Scientist: What surface does this 92-residue minibinder cover on its target, a bacterial DUF4314 domain-containing protein?

The target sequence is: MSNKTSKFRPGDIVRVLNGVRDPDFQANIGGWSGKVEEVDLIEDGSWLYTIVWDQDTLSVAGDDYESECERNNLDFERIYLEEKDLELIIISGSDNNDSFLA

The starting binder is: MSAVEIARLIKELLERMEMLIEAMRERGYPEERIRAAEERAERLKEAFRSGLFNYNNPEKIRRLAELKLRKERPPDPEAEYEEIAEALEDFL

A model of the two together, with the target as the first chain:
Amino acid sequence: MSNKTSKFRPGDIVRVLNGVRDPDFQANIGGWSGKVEEVDLIEDGSWLYTIVWDQDTLSVAGDDYESECERNNLDFERIYLEEKDLELIIISGSDNNDSFLA
Amino acid sequence: MSAVEIARLIKELLERMEMLIEAMRERGYPEERIRAAEERAERLKEAFRSGLFNYNNPEKIRRLAELKLRKERPPDPEAEYEEIAEALEDFL
């Protein structure tokens, strides 16, 4: 199966799969959501996604997550995750916009 | 360290360079120096996107990780910016 095109694109809304932990200090980030800001092809052929957390996620993460990021010199609003850690949130879309079925 | 972990480290340092440029701007650094710093950072971002960083150098990878994780950061944002930029350029 070809992997030339990434599964998620800039602007997509994604959710972190259950069981995934933050790669730097192992916080549980399963269920967190945000918007894909950037997509990068990596040397081994995989994709790295830059995700900006949405406001609901930042509220749930709370002061503990923010403090831990600060202690580790990390930006708490943004994370870099692999394709396998993510799923697309289906934002309401119209099938009628892709084809005209009067 | 996997290729994805190395790429994440590079991305985190590139983002820190952008934050440091903003700190320099807030301190009133001359626009000419800010523009030069922006152009240098942009060249490093382009190098990353073009796959030009050599992931087969563990000493240089360790240097990048040390910069990310150190607790004693330079108080002058330009000094920290220069260290990160030089380390990434050496990694090319």
């Amino acid at each position: 199966m070809s992997n030339k095109t990434s599964k998620f694109r800039p602007g997509d809304i994604v959710r972190v799969l259950n069981g995934v932990r933050d790669p730097d200090f192992q916080a549980n980030i399963g269920g967190w959501s945000g918007k894909v800001e950037e997509v990068d092809l990596i040397e081994d052929g995989s994709w790295l996604y830059t995700i900006v957390w949405d406001q609901d996620t930042l509220s749930v993460a709370g002061d503990d997550y923010e403090s831990e990021c600060e202690r580790n010199n990390l930006d708490f609003e943004r994370i870099y995750l692999e394709e396998k850690d993510l799923e697309l949130i289906i934002i309401s879309g119209s099938d009628n916009n892709d084809s005209f079925l009067a | 360290m996997s290729a994805v972990e190395i790429a994440r480290l590079i991305k985190e340092l590139l983002e820190r360079m952008e934050m440091l440029i903003e700190a320099m701007r807030e301190r009133g650094y001359p626009e000419e120096r800010i523009r030069a710093a922006e152009e240098r950072a942009e060249r490093l971002k382009e190098a990353f996107r073009s796959g030009l960083f050599n992931y087969n150098n563990p000493e240089k990878i360790r240097r990048l990780a040390e910069l990310k994780l150190r607790k004693e950061r330079p108080p002058d944002p330009e000094a920290e910016y220069e260290e990160i930029a030089e380390a990434l350029e050496d990694f090319l």

Colleague: It covers a largely acidic patch of strands and loops, including the target's Asp24, Glu38 and Asp40, along with Ile42 and Tyr80. The binder's first helix supplies most of the contacts. Every structure and binding effect here comes from computation rather than experiment.

Scientist: Is the binder mutation p.Arg49Lys, in helix 2, a gain or a loss for binding?

Colleague: Seemingly neither: the prediction is a wash. Arginine only grazes the target's Asp40, whereas lysine forms a salt bridge with its Glu38. The new charge pair brings no evident benefit, so the starting design remains our reference, the best design so far.

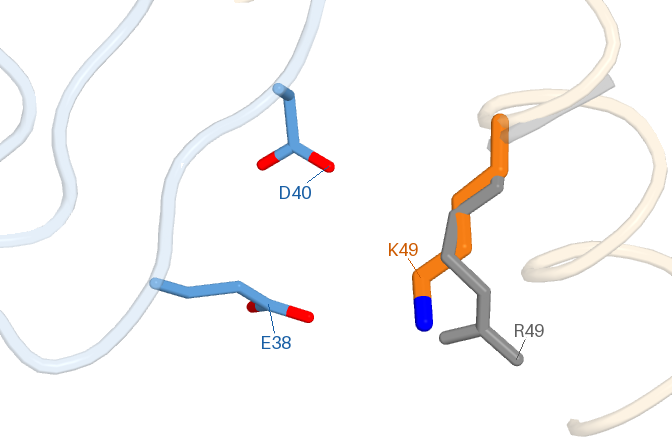
The p.Arg49Lys site, with the old side chain in gray, the new one in orange, and target residues Glu38 and Asp40 in blue. The close-ups each come from a single predicted structure, whose polar contacts are dashed; the description keeps to bonds found in a majority of the models.

Scientist: Compared with the reference, does p.Phe48Leu, next door, improve binding?

Colleague: No, predicted binding declines. Phenylalanine rests against the target's Asp40, while leucine hardly reaches that residue or neighboring Leu41. The smaller side chain probably leaves too little contact, and Phe48 stays in the binder.

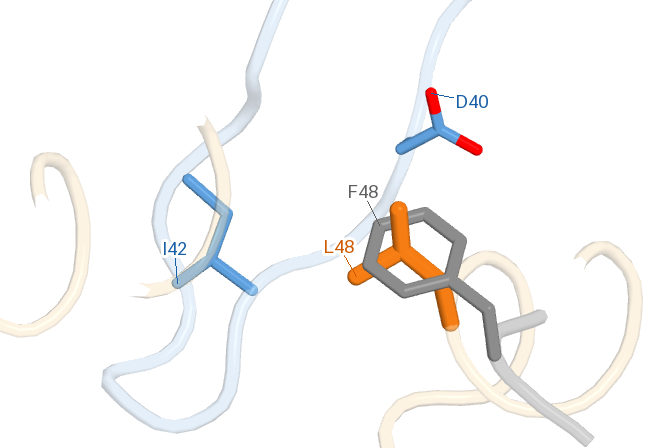
The p.Phe48Leu site with target residues Asp40 and Ile42.

Scientist: Is the p.Glu12Gln mutant, in helix 1, predicted to bind more strongly?

Colleague: Yes, it appears to. Glutamate lies against the target's Tyr80 but puts a negative charge near its Asp24. Neutral glutamine keeps the Tyr80 contact, hydrogen bonds to Asp24 and also meets the target's Leu74. Trading repulsion for a hydrogen bond plausibly outweighs the loss of another, from binder Arg16 to the backbone of target Asn73. This mutant becomes the reference.

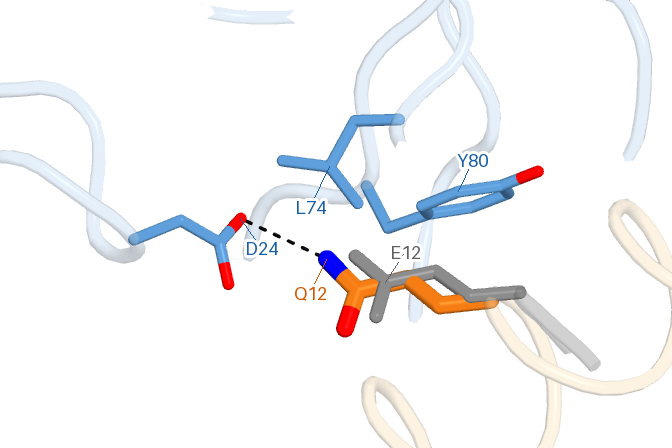
The p.Glu12Gln site with target residues Asp24, Leu74 and Tyr80.

Scientist: How does p.Gln12Phe, at the same position, compare in affinity?

Colleague: It falls far short of the reference in the prediction. The ring lies against the target's Asn73 and Leu74 but gives up the Asp24 hydrogen bond and the Tyr80 contact. Binder Arg16 also loses its packing against target Asn73. Hydrophobic bulk seems a poor substitute for the amide, so glutamine stays.

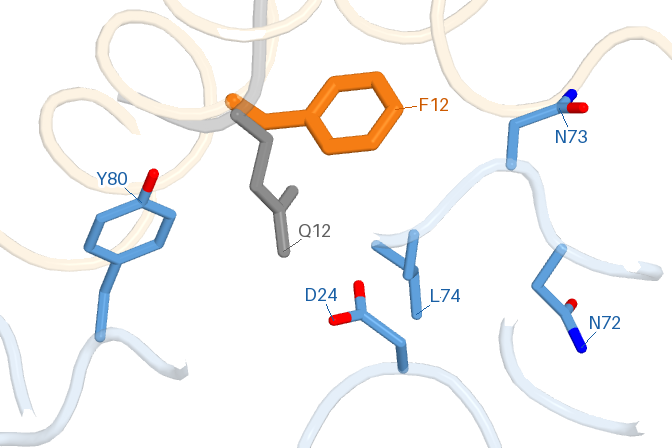
The p.Gln12Phe site with target residues Asp24, Asn73, Leu74 and Tyr80.

Scientist: Would you call p.Arg8Tyr, a turn earlier in helix 1, a gain or a loss?

Colleague: A large predicted loss. Both side chains touch the target's Pro23 and Tyr80, but tyrosine exchanges arginine's hydrogen bond to the Tyr80 backbone for one to Asp24. Other contacts shift too, with binder Lys11 gaining a hydrogen bond to target Thr50 and binder Glu15 no longer packing against target Arg78. The backbone bond and positive charge may be hard to replace on this acidic surface. Arginine is kept.

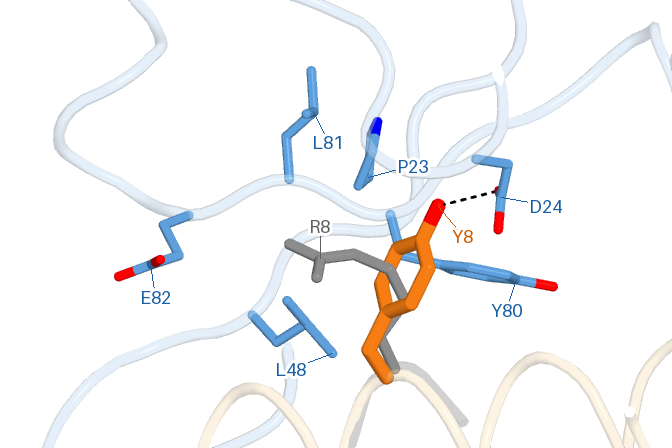
The p.Arg8Tyr site with target residues Pro23, Asp24 and Tyr80.

Scientist: Does p.Leu88Phe, in helix 4, improve on the reference?

Colleague: Yes, computed binding improves, and the mutation is carried forward. Neither side chain makes a lasting contact with the target, and binder Glu15 loses a hydrogen bond to target Tyr80. The contacts don't explain this gain.

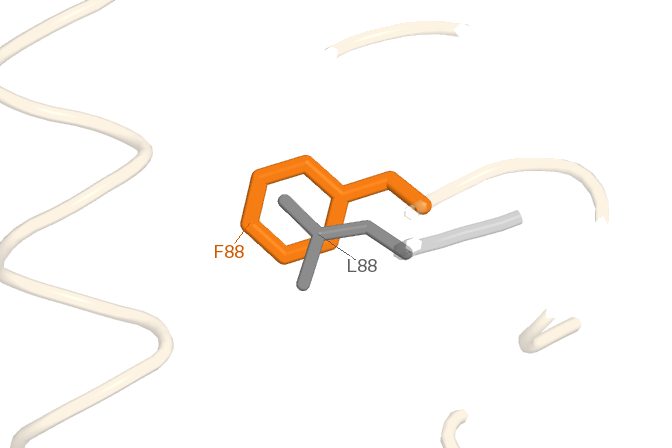
The p.Leu88Phe site, with no target residue near enough to draw.

Scientist: Is p.Met19Arg, back in helix 1, expected to bind more strongly?

Colleague: No, it appears comparable. Methionine just brushes the target's Asp75. Arginine makes a salt bridge there but also approaches the target's positive Arg78, so attraction and repulsion may cancel. The reference is unchanged.

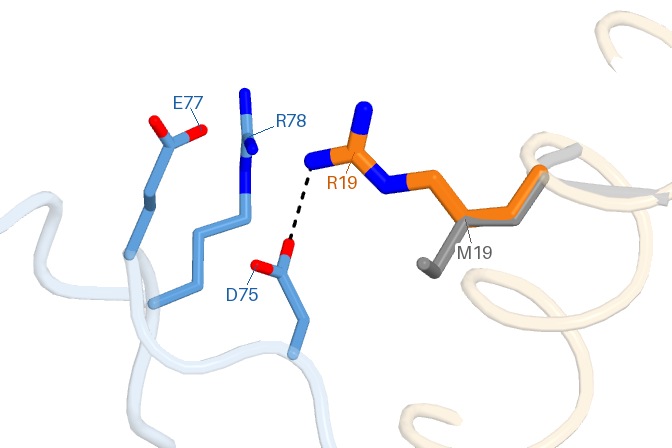
The p.Met19Arg site with target residues Asp75, Glu77 and Arg78.

Scientist: Where does the loop mutant p.Phe53His stand against the reference?

Colleague: Its predicted affinity falls short, so phenylalanine stays. Either ring makes only glancing contact with the target's Glu43, which leaves the decline unexplained.

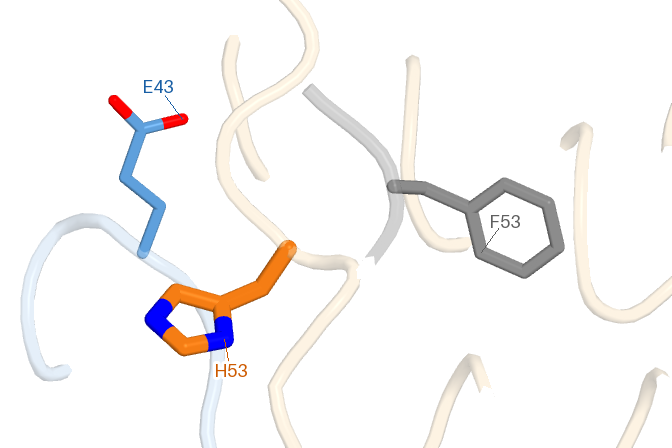
The p.Phe53His site with target residue Glu43, the old binder laid onto the new pose.

Scientist: Does binding gain or lose from p.Lys11His, in helix 1?

Colleague: It is predicted to lose heavily. Lysine forms salt bridges with the target's Glu38 and Asp40. Histidine still touches target Tyr80 but offers only a hydrogen bond to Asp40 in place of those bridges, and binder Phe48 loses its contact with that aspartate. Shorter and mostly neutral, histidine probably cannot serve both acids. Lysine remains.

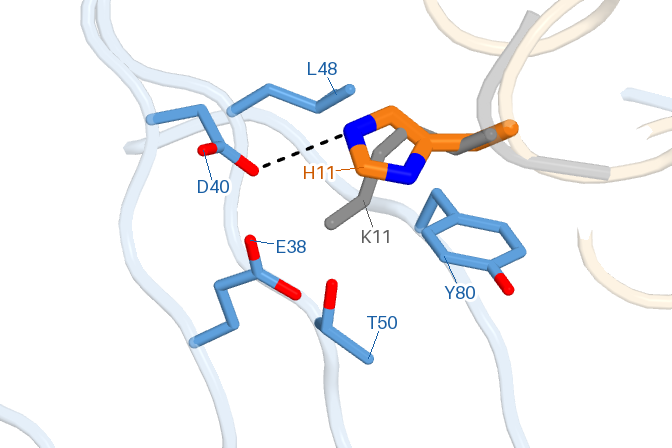
The p.Lys11His site with target residues Glu38, Asp40 and Tyr80.

Scientist: Is binding any better with p.Tyr55Phe, in a binder loop?

Colleague: No, modelled binding is on a par with the reference. Both rings sit against the target's Glu43, suggesting that the hydroxyl adds little. The mutation is not taken up.

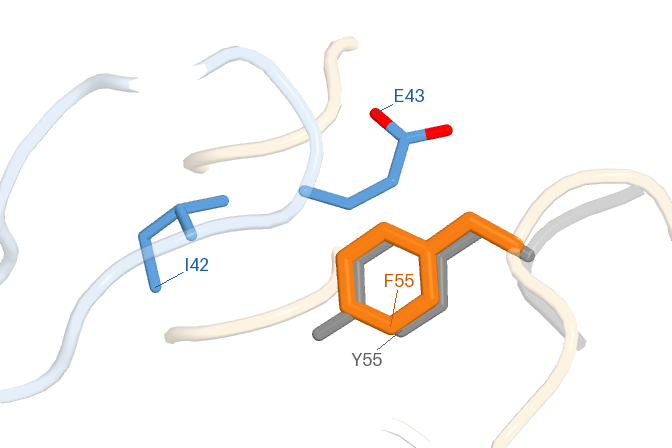
The p.Tyr55Phe site with target residues Ile42 and Glu43.

Scientist: Is p.Ala7Glu, in helix 1, predicted to strengthen binding?

Colleague: No, this mutant appears to bind much more weakly. Alanine nestles against the target's Ile42. Glutamate keeps that contact and reaches target Leu48, as binder Lys11 now does, while binder Phe48 loses its contact with target Asp40. A larger, charged group probably fits badly beside hydrophobic residues and a nearby acid. Alanine is retained.

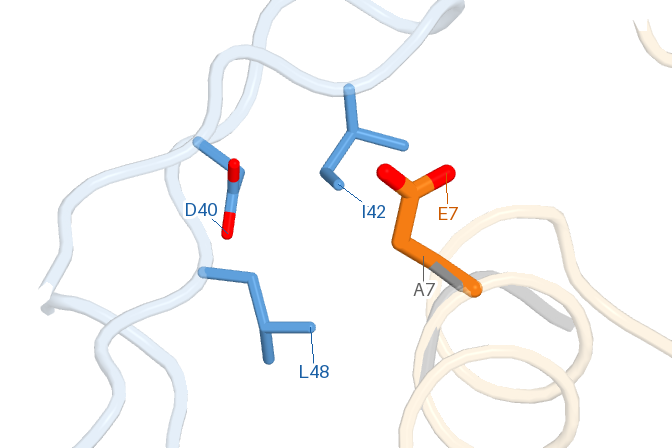
The p.Ala7Glu site with target residues Asp40, Ile42 and Leu48.

Scientist: How does the affinity of p.Lys68Met, in helix 3, compare?

Colleague: It is computed to fall below the reference. Methionine preserves the backbone hydrogen bond to the target's Asn73 and adds packing against Asn73 and Leu74, but lysine's salt bridge to target Asp24 is gone. Binder Arg8 picks up a bridge to that aspartate, apparently without making up the difference. Lysine stays.

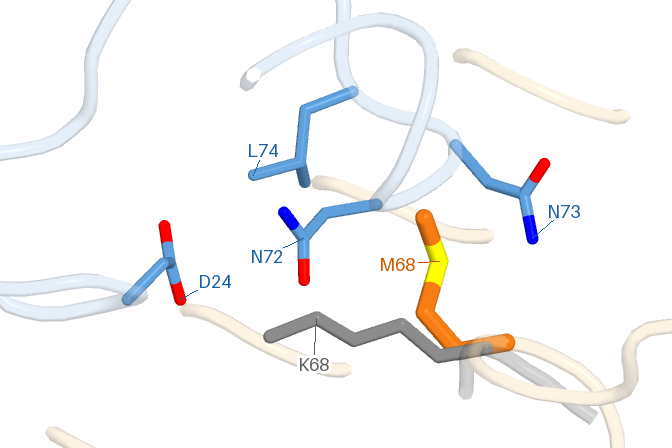
The p.Lys68Met site with target residues Asp24, Asn73 and Leu74.

Scientist: And p.Lys11Arg in helix 1, gain or loss?

Colleague: A predicted loss, though milder than with histidine. Arginine keeps the salt bridges to the target's Glu38 and Asp40 and the contact with its Tyr80, and adds one with its Leu48. Those contacts don't account for the decline. Perhaps the site needs lysine's slimmer shape as well as its charge. The reference stands.

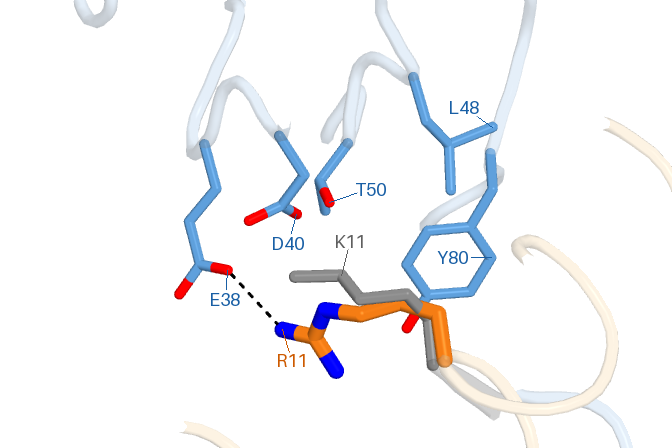
The p.Lys11Arg site with target residues Glu38, Asp40, Leu48 and Tyr80.

Scientist: Relative to the reference, does p.Glu15Arg, a turn further along, improve binding?

Colleague: Yes, predicted binding improves. Glutamate pairs with the target's Arg78 but sits near its negative Asp75. Arginine reverses that arrangement, bridging to Asp75 and lying against both residues despite Arg78's like charge. Binder Lys11 also gains contact with target Leu48 and a hydrogen bond to target Thr50. The extra contacts and a better match to the overall acidic surface may both help. This is the new reference.

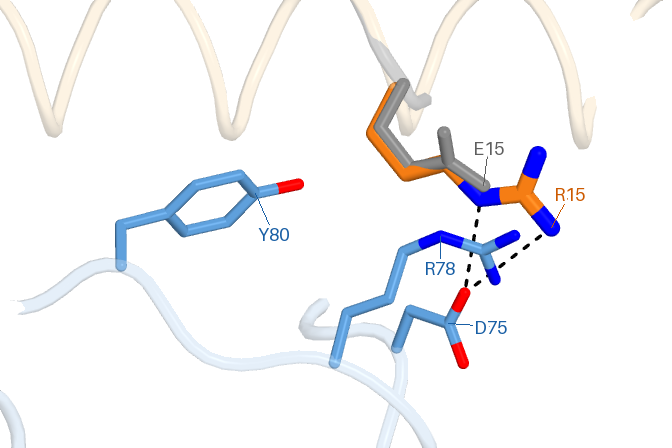
The p.Glu15Arg site with target residues Asp75, Arg78 and Tyr80.

Scientist: Should we expect stronger binding from the loop mutation p.Asn56Asp?

Colleague: No, the prediction is comparable. Neither residue holds a steady contact with the target, so the added charge may be too remote to matter. Asparagine is kept.

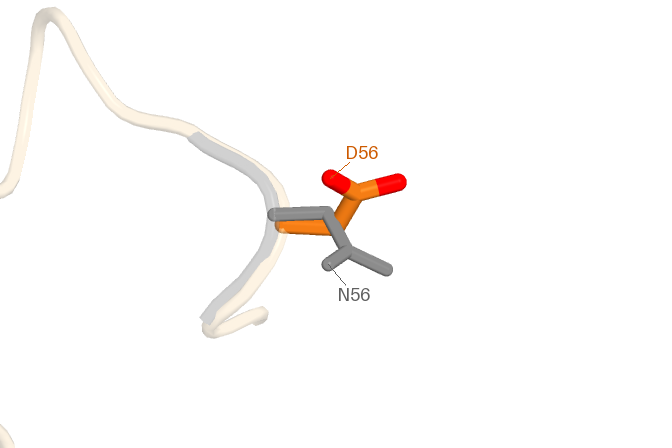
The p.Asn56Asp site, with no target residue close enough to show.

Scientist: How does p.Phe48Arg, in helix 2, fare against the reference?

Colleague: It matches it closely in predicted affinity. A salt bridge to the target's Asp40 replaces the ring's packing there, while binder Lys11 loses contact with target Leu48. Given the leucine result, engaging that aspartate may matter more than how it is done. Phenylalanine remains.

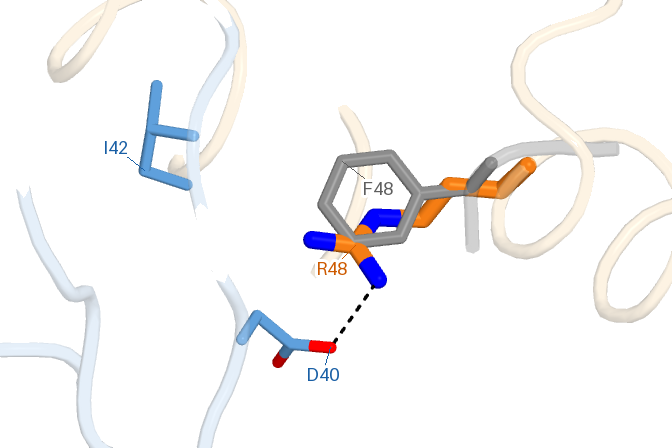
The p.Phe48Arg site with target residues Asp40 and Ile42.

Scientist: With Arg15 now in the binder, is the loop mutation p.Tyr55Phe a gain or a loss?

Colleague: Again neither, by the prediction. The ring leans on the target's Glu43 with or without its hydroxyl, and tyrosine stays.

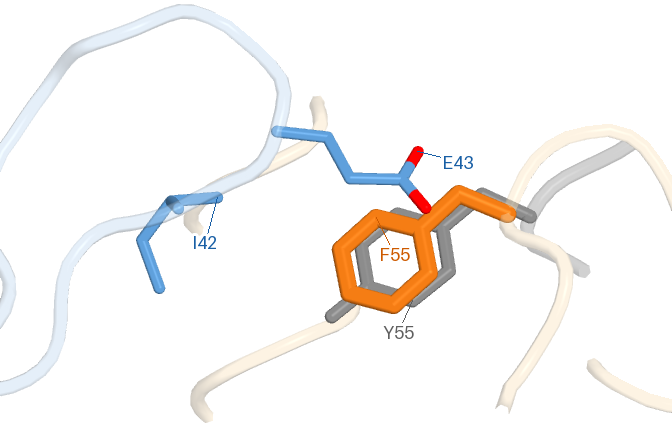
The p.Tyr55Phe site beside target residues Ile42 and Glu43.

Scientist: Does p.Arg73Pro, in a binder loop, improve binding?

Colleague: No, computed binding is about level. Arginine hydrogen bonds to the target's Asn73 and rests against it, whereas proline scarcely touches it. That interaction seems dispensable, but the reference does not change.

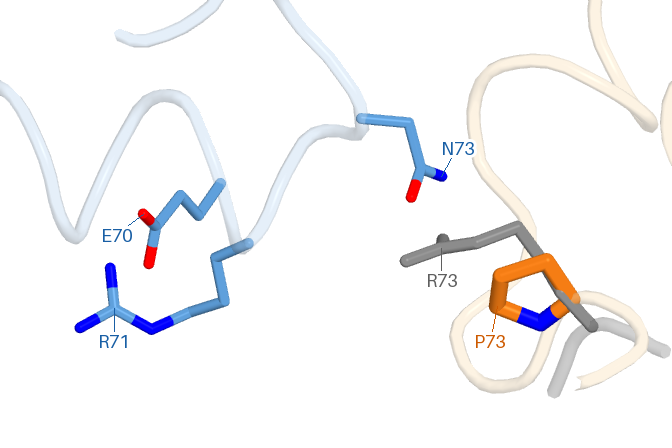
The p.Arg73Pro site with target residues Glu70, Arg71 and Asn73.

Scientist: Which design is best overall?

Colleague: The one carrying p.Glu12Gln/p.Glu15Arg/p.Leu88Phe. It is predicted to bind far better than the start, and its interface is modelled with confidence.

Its sequence is: MSAVEIARLIKQLLRRMEMLIEAMRERGYPEERIRAAEERAERLKEAFRSGLFNYNNPEKIRRLAELKLRKERPPDPEAEYEEIAEAFEDFL

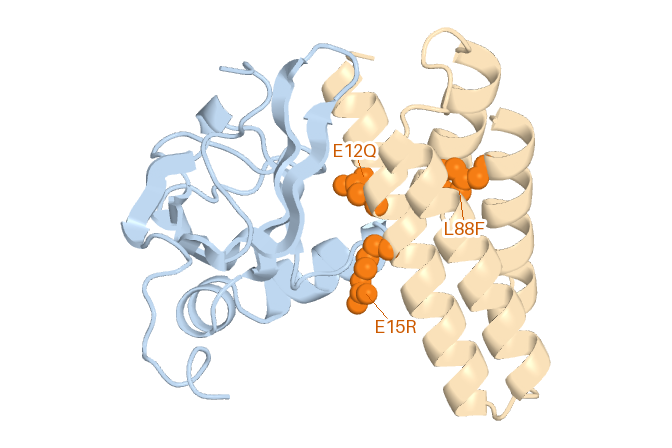
The whole final complex, with the target in pale blue, the binder in pale orange and the side chains of p.Glu12Gln/p.Glu15Arg/p.Leu88Phe as orange spheres.

Scientist: So what does this target want from a binder?

Colleague: The predictions favor a first helix that meets the target's acids with positive or neutral polar groups. On the binder, that means Lys11 bridging target Glu38 and Asp40, Gln12 hydrogen bonding to target Asp24, Arg15 pairing with target Asp75, and Arg8 reaching the backbone of target Tyr80. Small Ala7 suits the spot against target Ile42.

Beyond that helix, they favor binder Lys68 opposite target Asp24, and phenylalanine or arginine at position 48 to engage target Asp40. They also prefer phenylalanine at binder positions 53 and 88, for reasons the contacts don't reveal. Positions 19, 49, 55, 56 and 73 tolerate the substitutions tried.

They argue against glutamate at binder positions 7, 12 and 15, tyrosine at 8, phenylalanine at 12, leucine at 48 and methionine at 68, and against exchanging Lys11 even for arginine. An added salt bridge alone does not ensure a predicted gain: the side chain apparently also has to suit the space and the charges around it.